Designing an antibody Fv against a phage gp6-like connector protein

The target was the phage gp6-like head-tail connector protein from Lactobacillales: MVILDSIKKSMRIDHTIDDDFIQQLIDTAGEYIKSAIDSSATDKDMDNYQQFDLAVSLLTQHWYLNRQEASSERIPVTVQALVQQMRGAYYANH

The starting Fv, numbered sequentially along its heavy (H:) and light (L:) chains, was: VH: QVQLVQSGAEVKKPGASVKVSCKASGYPILYSTMNWMRQAPGQGLEWMGWILKIVDKAKYADKFQGRVTFTLDTSISTAYMELSRLRSDDTAVYYCARLPSSYNSKDSYWGQGTLVTVSS VL: DVVMTQSPLSLPVTLGQPASISCRSSQSLVRSDGNTSLHWYLQKPGQSPQLLIYKVSNRASGVPDRFSGSGSGTDFTLKISRVEAEDVGVYYCMQSQLLPYTFGQGTKLEIK

A model of the two together, with the target as the first chain:
Amino acid sequence: MVILDSIKKSMRIDHTIDDDFIQQLIDTAGEYIKSAIDSSATDKDMDNYQQFDLAVSLLTQHWYLNRQEASSERIPVTVQALVQQMRGAYYANH
Amino acid sequence: QVQLVQSGAEVKKPGASVKVSCKASGYPILYSTMNWMRQAPGQGLEWMGWILKIVDKAKYADKFQGRVTFTLDTSISTAYMELSRLRSDDTAVYYCARLPSSYNSKDSYWGQGTLVTVSS
Amino acid sequence: DVVMTQSPLSLPVTLGQPASISCRSSQSLVRSDGNTSLHWYLQKPGQSPQLLIYKVSNRASGVPDRFSGSGSGTDFTLKISRVEAEDVGVYYCMQSQLLPYTFGQGTKLEIK
């Protein structure tokens, strides 16, 4: 769903130097957000949550832009809000 | 290039605790899950859980919940697993690893393993 | 928990012959993008496990093309087209789709 090129366009990145690192961040963000909704949630459950891709994208961009900062927020408030919305939808259907 | 190097073998008595270290080189452990597995002699592999330091979160398999703690010190690129109230059936080789568990990740790197022997 | 069941548990094979290992999950390993987080590891004697196949059918870097994986849903297969002496060890399937992550019991491959 979230792909490398879309993240790079959002951050106006024209080089390939950080491609492997950004892909790692996408992978980690997706894994974390899925686990934060419910530890048993599957990718099938995420297909019906249009906020999932947005949350993954925002968390990835947050980690990338703040990779040099020791005091960066771990998870932005915006991402936390999306996770809570998806948790509500998940429990309503399960 | 990527290397996970674990601390040496340990012999413990029942009721003690053990802390196994796992030093990473060649990749940033802050942005990756660090998984812990164990393997009893002659037995299969068992996942114990993971830690993700960037969000300061750990997940533990239910079997180990309450007895295991994962920590990670990014300044020395080292992860730790501590298992308390040891029993003889905790005798196993303990592994740290990066697993292909995410959304497009294909990487897998394992430490060499740490034998923990629990005997009276 | 997803229970992963391997068959057979012991697999003696004549050198140069094919081998096949089955892995079944107690729940469907469904993924929206058509990928399934089902992986195969080989643990050679005295070594740490090493990744052979990731996401059902993709060979890890450096893995010979005589190894192949297939399957979907709950049924997965690892095939070795021509067994070599270096293939000796214990093969594990592992799922990382659902927490907790779980391994099969292992299949010990030996040269007969």

All structures and effects on binding were computed, not measured, and may be mistaken.

The first variant was H:Y31F/H:S101K/H:N104H. In CDR-H1, H:Y31 lay against target F21, L25 and W63 (target residues carry no prefix), while H:S101 and H:N104 in CDR-H3 only grazed the surface. Predicted binding was about unchanged, so the start remained the parent sequence. H:F31 kept the hydrophobic contacts, H:K101 paired with E31 and H:H104 reached D20, but losing the salt bridge from H:D56 to R74 may have offset any gain.

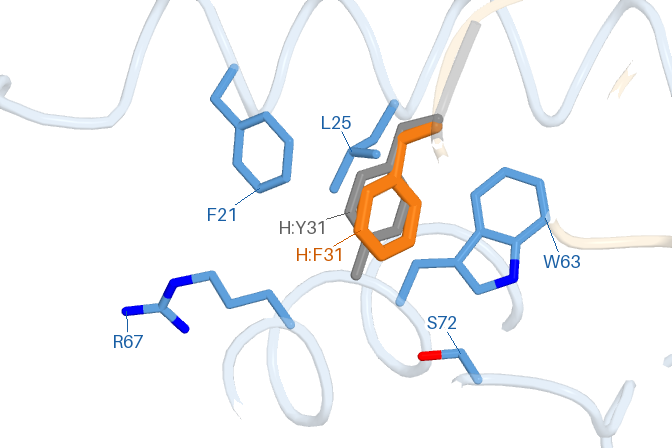
H:Y31F, with the old side chain gray, the new one orange, and target F21, L25, W63, R67 and S72 blue. The close-ups each come from a single predicted structure, whose polar contacts are dashed; some don't hold up in repeat predictions, and the text doesn't count them.

L:S32N changed a CDR-L1 serine that hydrogen-bonded to D47. The variant was a comparable predicted binder and was set aside. Asparagine made the same bond, so either small polar residue seemed adequate.

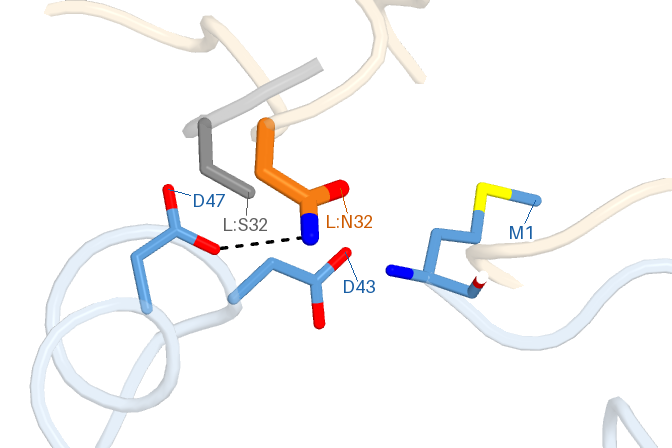
L:S32N beside target M1, D43 and D47.

H:L52I altered a CDR-H2 leucine resting on T28 and Y32. This gave a better predicted binder, which became the parent sequence. Isoleucine also reached E31, as did H:W50, although L:R31 lost its salt bridge to D43. Branching nearer the backbone probably fitted this target helix more closely.

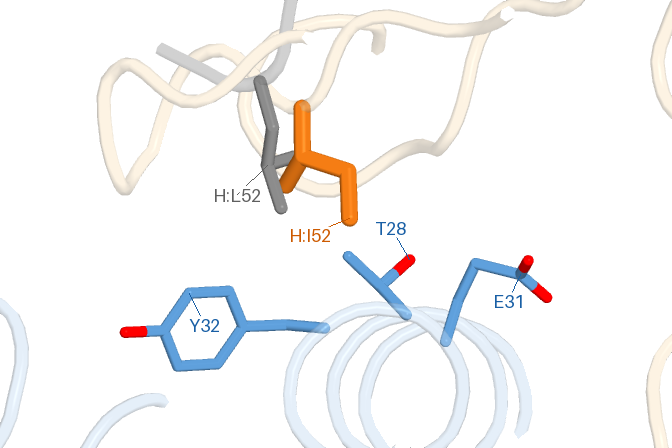
H:L52I against target T28, E31 and Y32.

In H:P28N/H:I54V, the old proline brushed Q24 and the isoleucine leaned on W63. The pair made a better predicted binder and was carried forward. Local contacts hardly changed, but L:R31 regained its salt bridge and L:Q97 bonded to D43. A small shift of the whole Fv might explain this, and neither edit could be credited alone.

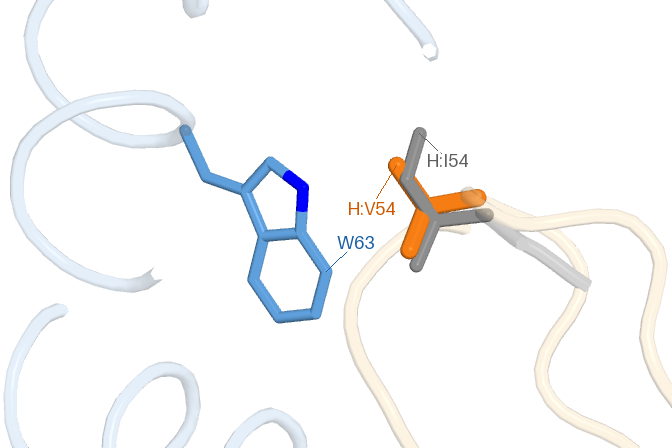
H:I54V next to target W63.

H:S101F/L:S28E/L:S96W replaced three serines: H:S101 skimmed D27 and E31, L:S28 skimmed K44, and the L:S96 backbone bonded to K34. The predicted binder was neither better nor poorer, and the parent sequence stayed. H:F101 spread over D27, G30, E31 and K34, perhaps only compensating for the lost backbone bond and reduced packing by H:Y103.

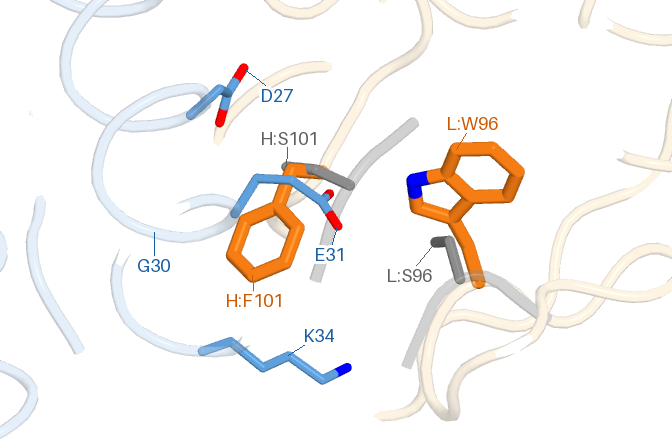
H:S101F/L:S96W with target D27, G30, E31 and K34.

H:R98Q/H:S101R/H:Y103F lay within CDR-H3. H:R98 had no stable partner and H:S101 made little contact, whereas H:Y103 sat among M1, V2, I26, G30, F52 and V56 and hydrogen-bonded to D53. A poorer predicted binder resulted, and it was dropped. H:R101 met D27, but H:F103 retained only V2 and I26. The hydroxyl may have held the ring in place, though that edit was not tested alone.

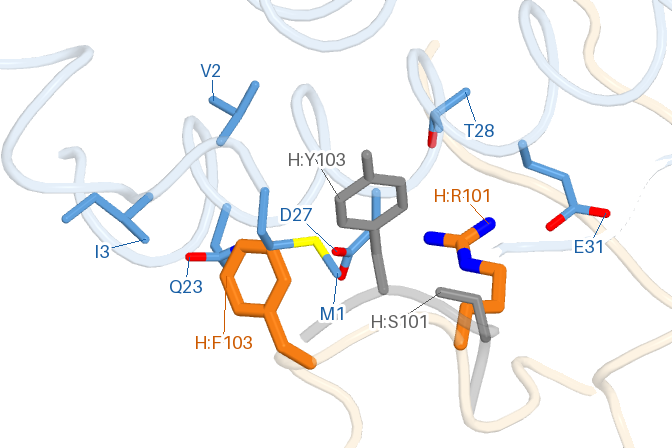
H:Y103F/H:S101R near target M1, V2, D27 and E31, with the old binder superimposed on the new pose.

H:Y31F/L:Y101R edited the tyrosine on F21, L25 and W63 and a CDR-L3 tyrosine bonded to E31 and K34. Predicted binding stayed about level, and neither edit was kept. H:F31 covered the same patch and L:R101 formed a salt bridge with E31, apparently trading one useful polar contact for another.

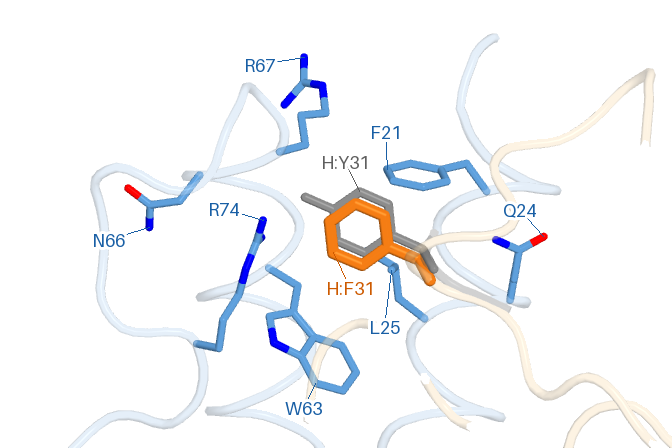
H:Y31F among target F21, Q24, L25, W63 and R67.

H:Y31W/H:N104R/L:Y101I changed the same two tyrosines and an asparagine that just reached M1. This variant was a poorer predicted binder than the parent sequence. Tryptophan still covered the hydrophobic patch, but L:I101 made no lasting contact and H:W50 lost its bond to E31. Depriving that carboxylate of partners was a plausible cost.

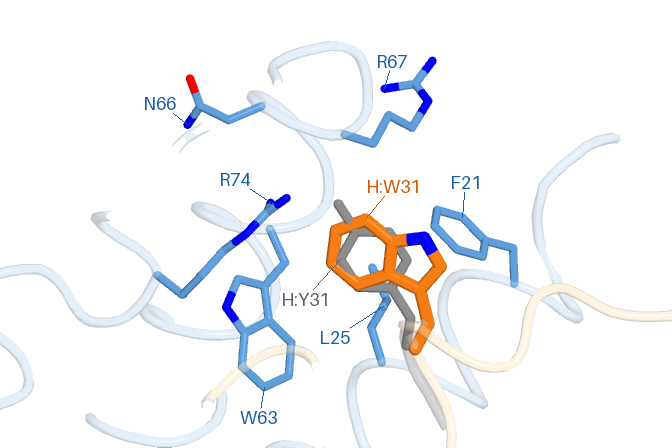
H:Y31W facing target F21, L25, W63 and R67.

Next came H:Y31E/H:T33N/H:S102G. H:Y31 occupied its hydrophobic patch, H:T33 lightly touched T28 and E31, and H:S102 had no regular partner. The result was a far poorer predicted binder and was discarded. It could not be placed reliably on the target, leaving its contacts unknown. I suspected the carboxylate facing nonpolar residues, although glycine could also have loosened CDR-H3.

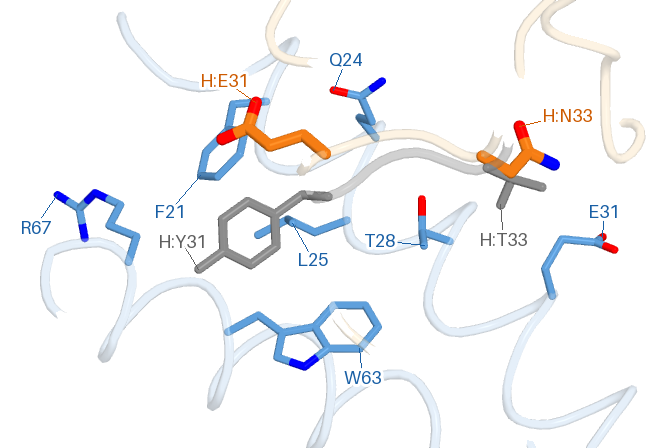
H:Y31E/H:T33N overlaid on the parent's pose, near target F21, L25, T28, E31 and W63.

H:S32H/H:Y103D/L:R31W replaced a serine bonded to Q24, the tyrosine against I26, F52 and V56, and an arginine paired with D43 and D53. It too was a far poorer predicted binder, with no dependable docking arrangement. Putting aspartate into a largely hydrophobic site was probably costly, as losing the salt bridges may have been.

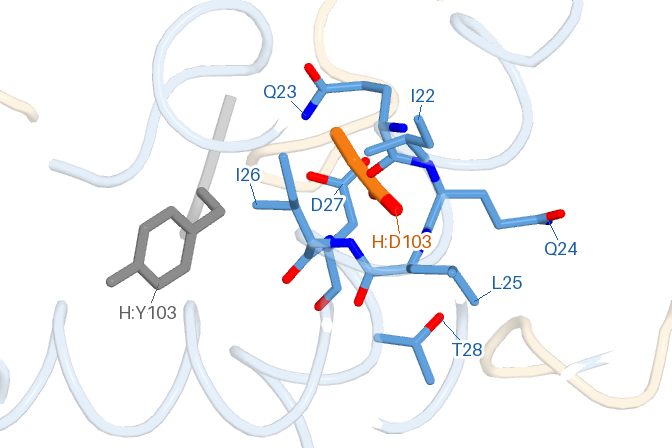
H:Y103D overlaid on the parent's pose, beside target I22 through T28.

In H:S101T/L:R31K/L:S96T/L:L98Q, the old residues respectively grazed D27 and E31, paired with D43 and D53, bonded through the backbone to K34, and rested on T42. Together the edits produced a better predicted binder and a new parent sequence. The edited residues gained no contacts, and L:K31 lacked the arginine's salt bridges. New hydrogen bonds elsewhere, H:T33 to E31, H:K59 to S39 and L:S37 to D43, suggested an indirect benefit.

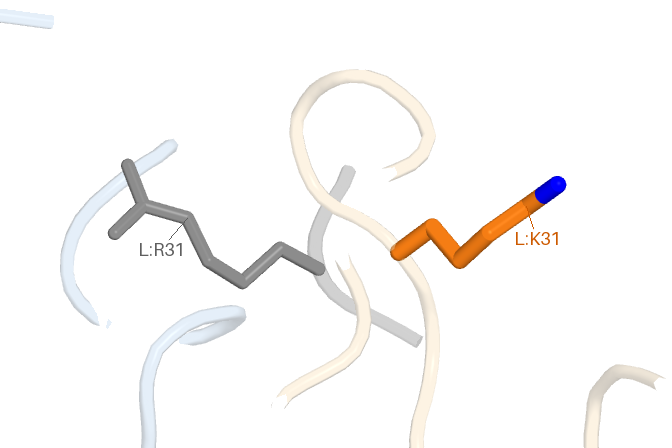
L:R31K with the old binder superimposed on the new pose and no target residue near enough to draw.

H:L30K/H:Y31F/H:S102Y involved a leucine without a stable contact, the tyrosine on F21, L25 and W63, and a serine by then bonded to D43. The variant was a better predicted binder, and all three edits were kept. H:K30 paired with E73 and bonded to S72, H:F31 added R67 and S72, and H:Y102 lay against M1, D43, M46 and F52 while bonding to D47. Since H:Y31F had appeared in two neutral variants, the new charge pair and the H:Y102 ring seemed the likelier contributors.

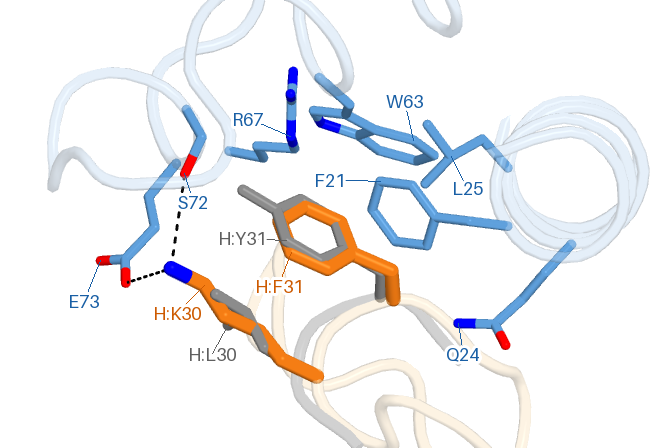
H:Y31F/H:L30K with target F21, L25, W63, R67, S72 and E73.

H:N28T/H:W50H changed an asparagine whose backbone bonded to Q24 and a CDR-H2 tryptophan covering E31 and S35. This made a poorer predicted binder, so the parent sequence stood. Threonine preserved the backbone bond, but H:H50 lost touch with the target, probably because its smaller ring could not span the gap.

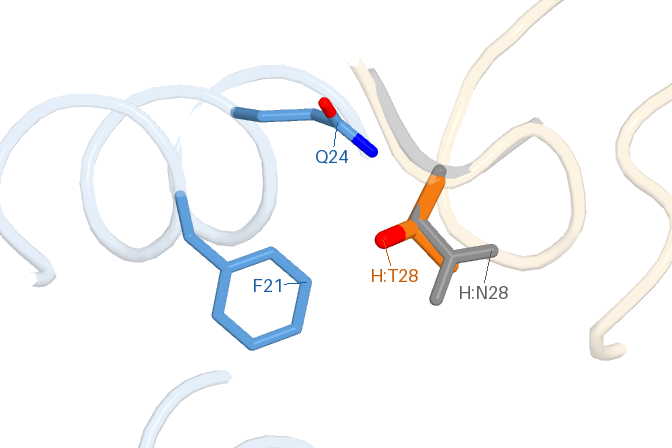
H:N28T near target F21 and Q24.

H:F31L/H:V55I altered the ring on the F21, L25 and W63 patch and a valine against Y32 and I75. The predicted binder was far poorer and was not kept. No trustworthy pose emerged to explain it. Leucine may have lacked the flat surface the patch needed, or isoleucine may have crowded its neighbours.

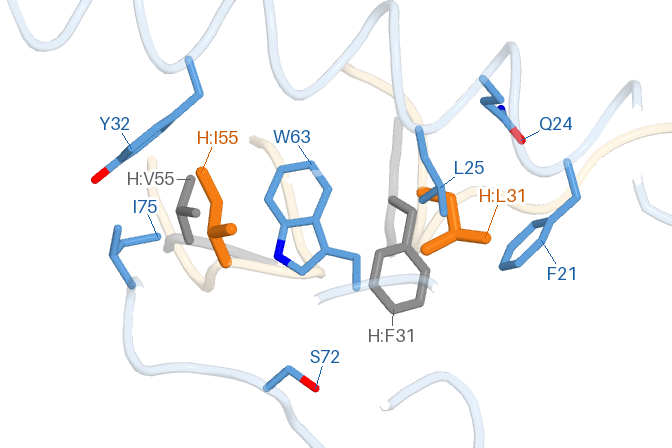
H:F31L/H:V55I with target F21, L25, Y32, W63 and I75.

H:F31Y/H:I52L/H:T101S/L:T96S restored four starting residues. In the parent sequence, H:F31 extended to R67 and S72, H:I52 touched T28, E31 and Y32, H:T101 grazed D27 and E31, and the L:T96 backbone bonded to K34. Reverting them gave a far poorer predicted binder. H:Y31 lost R67 and S72, H:L52 lost E31, and the salt bridge from H:K30 to E73 broke, suggesting that these modest differences jointly positioned the surrounding contacts.

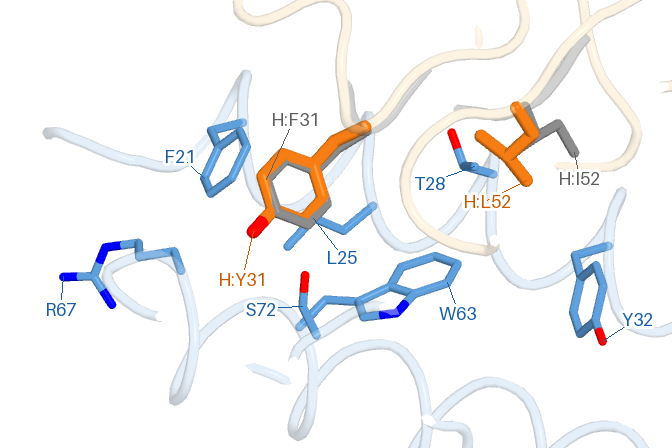
H:F31Y/H:I52L among target F21, L25, T28, Y32, W63, R67 and S72.

The best design was the parent sequence established by H:L30K/H:Y31F/H:S102Y, a far better predicted binder than the start, with a confidently modelled interface: VH: QVQLVQSGAEVKKPGASVKVSCKASGYNIKFSTMNWMRQAPGQGLEWMGWIIKVVDKAKYADKFQGRVTFTLDTSISTAYMELSRLRSDDTAVYYCARLPTYYNSKDSYWGQGTLVTVSS VL: DVVMTQSPLSLPVTLGQPASISCRSSQSLVKSDGNTSLHWYLQKPGQSPQLLIYKVSNRASGVPDRFSGSGSGTDFTLKISRVEAEDVGVYYCMQTQQLPYTFGQGTKLEIK

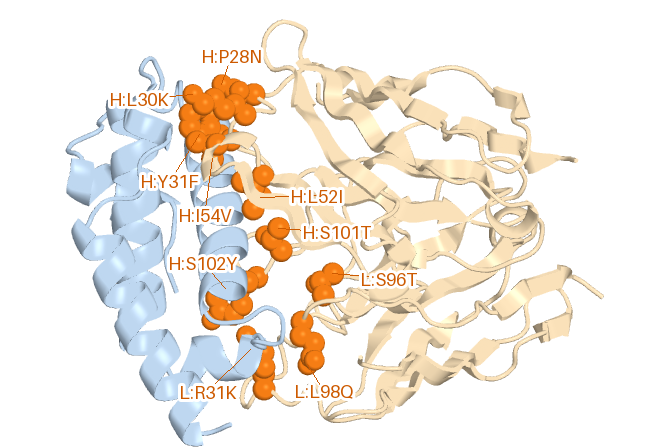
The final complex, with the target pale blue, the binder pale orange, and side chains that differ from the start as orange spheres.

The predictions favored aromatic rings on two hydrophobic sites: H:F31 on F21, L25 and W63, and H:Y102 with H:Y103 around M1 and F52, where the tyrosines also bonded to D47 and D53. CDR-H2 was best served by the large H:W50 and the beta-branched H:I52, H:V54 and H:V55. Acidic target residues favored positive or hydrogen-bonding partners, notably H:K30 for E73 and L:Y101 for E31. The changes to avoid, each seen only alongside other edits, were a nonaromatic residue at H:31, loss of tyrosine at H:103, a smaller ring at H:50 and a purely hydrophobic side chain at L:101.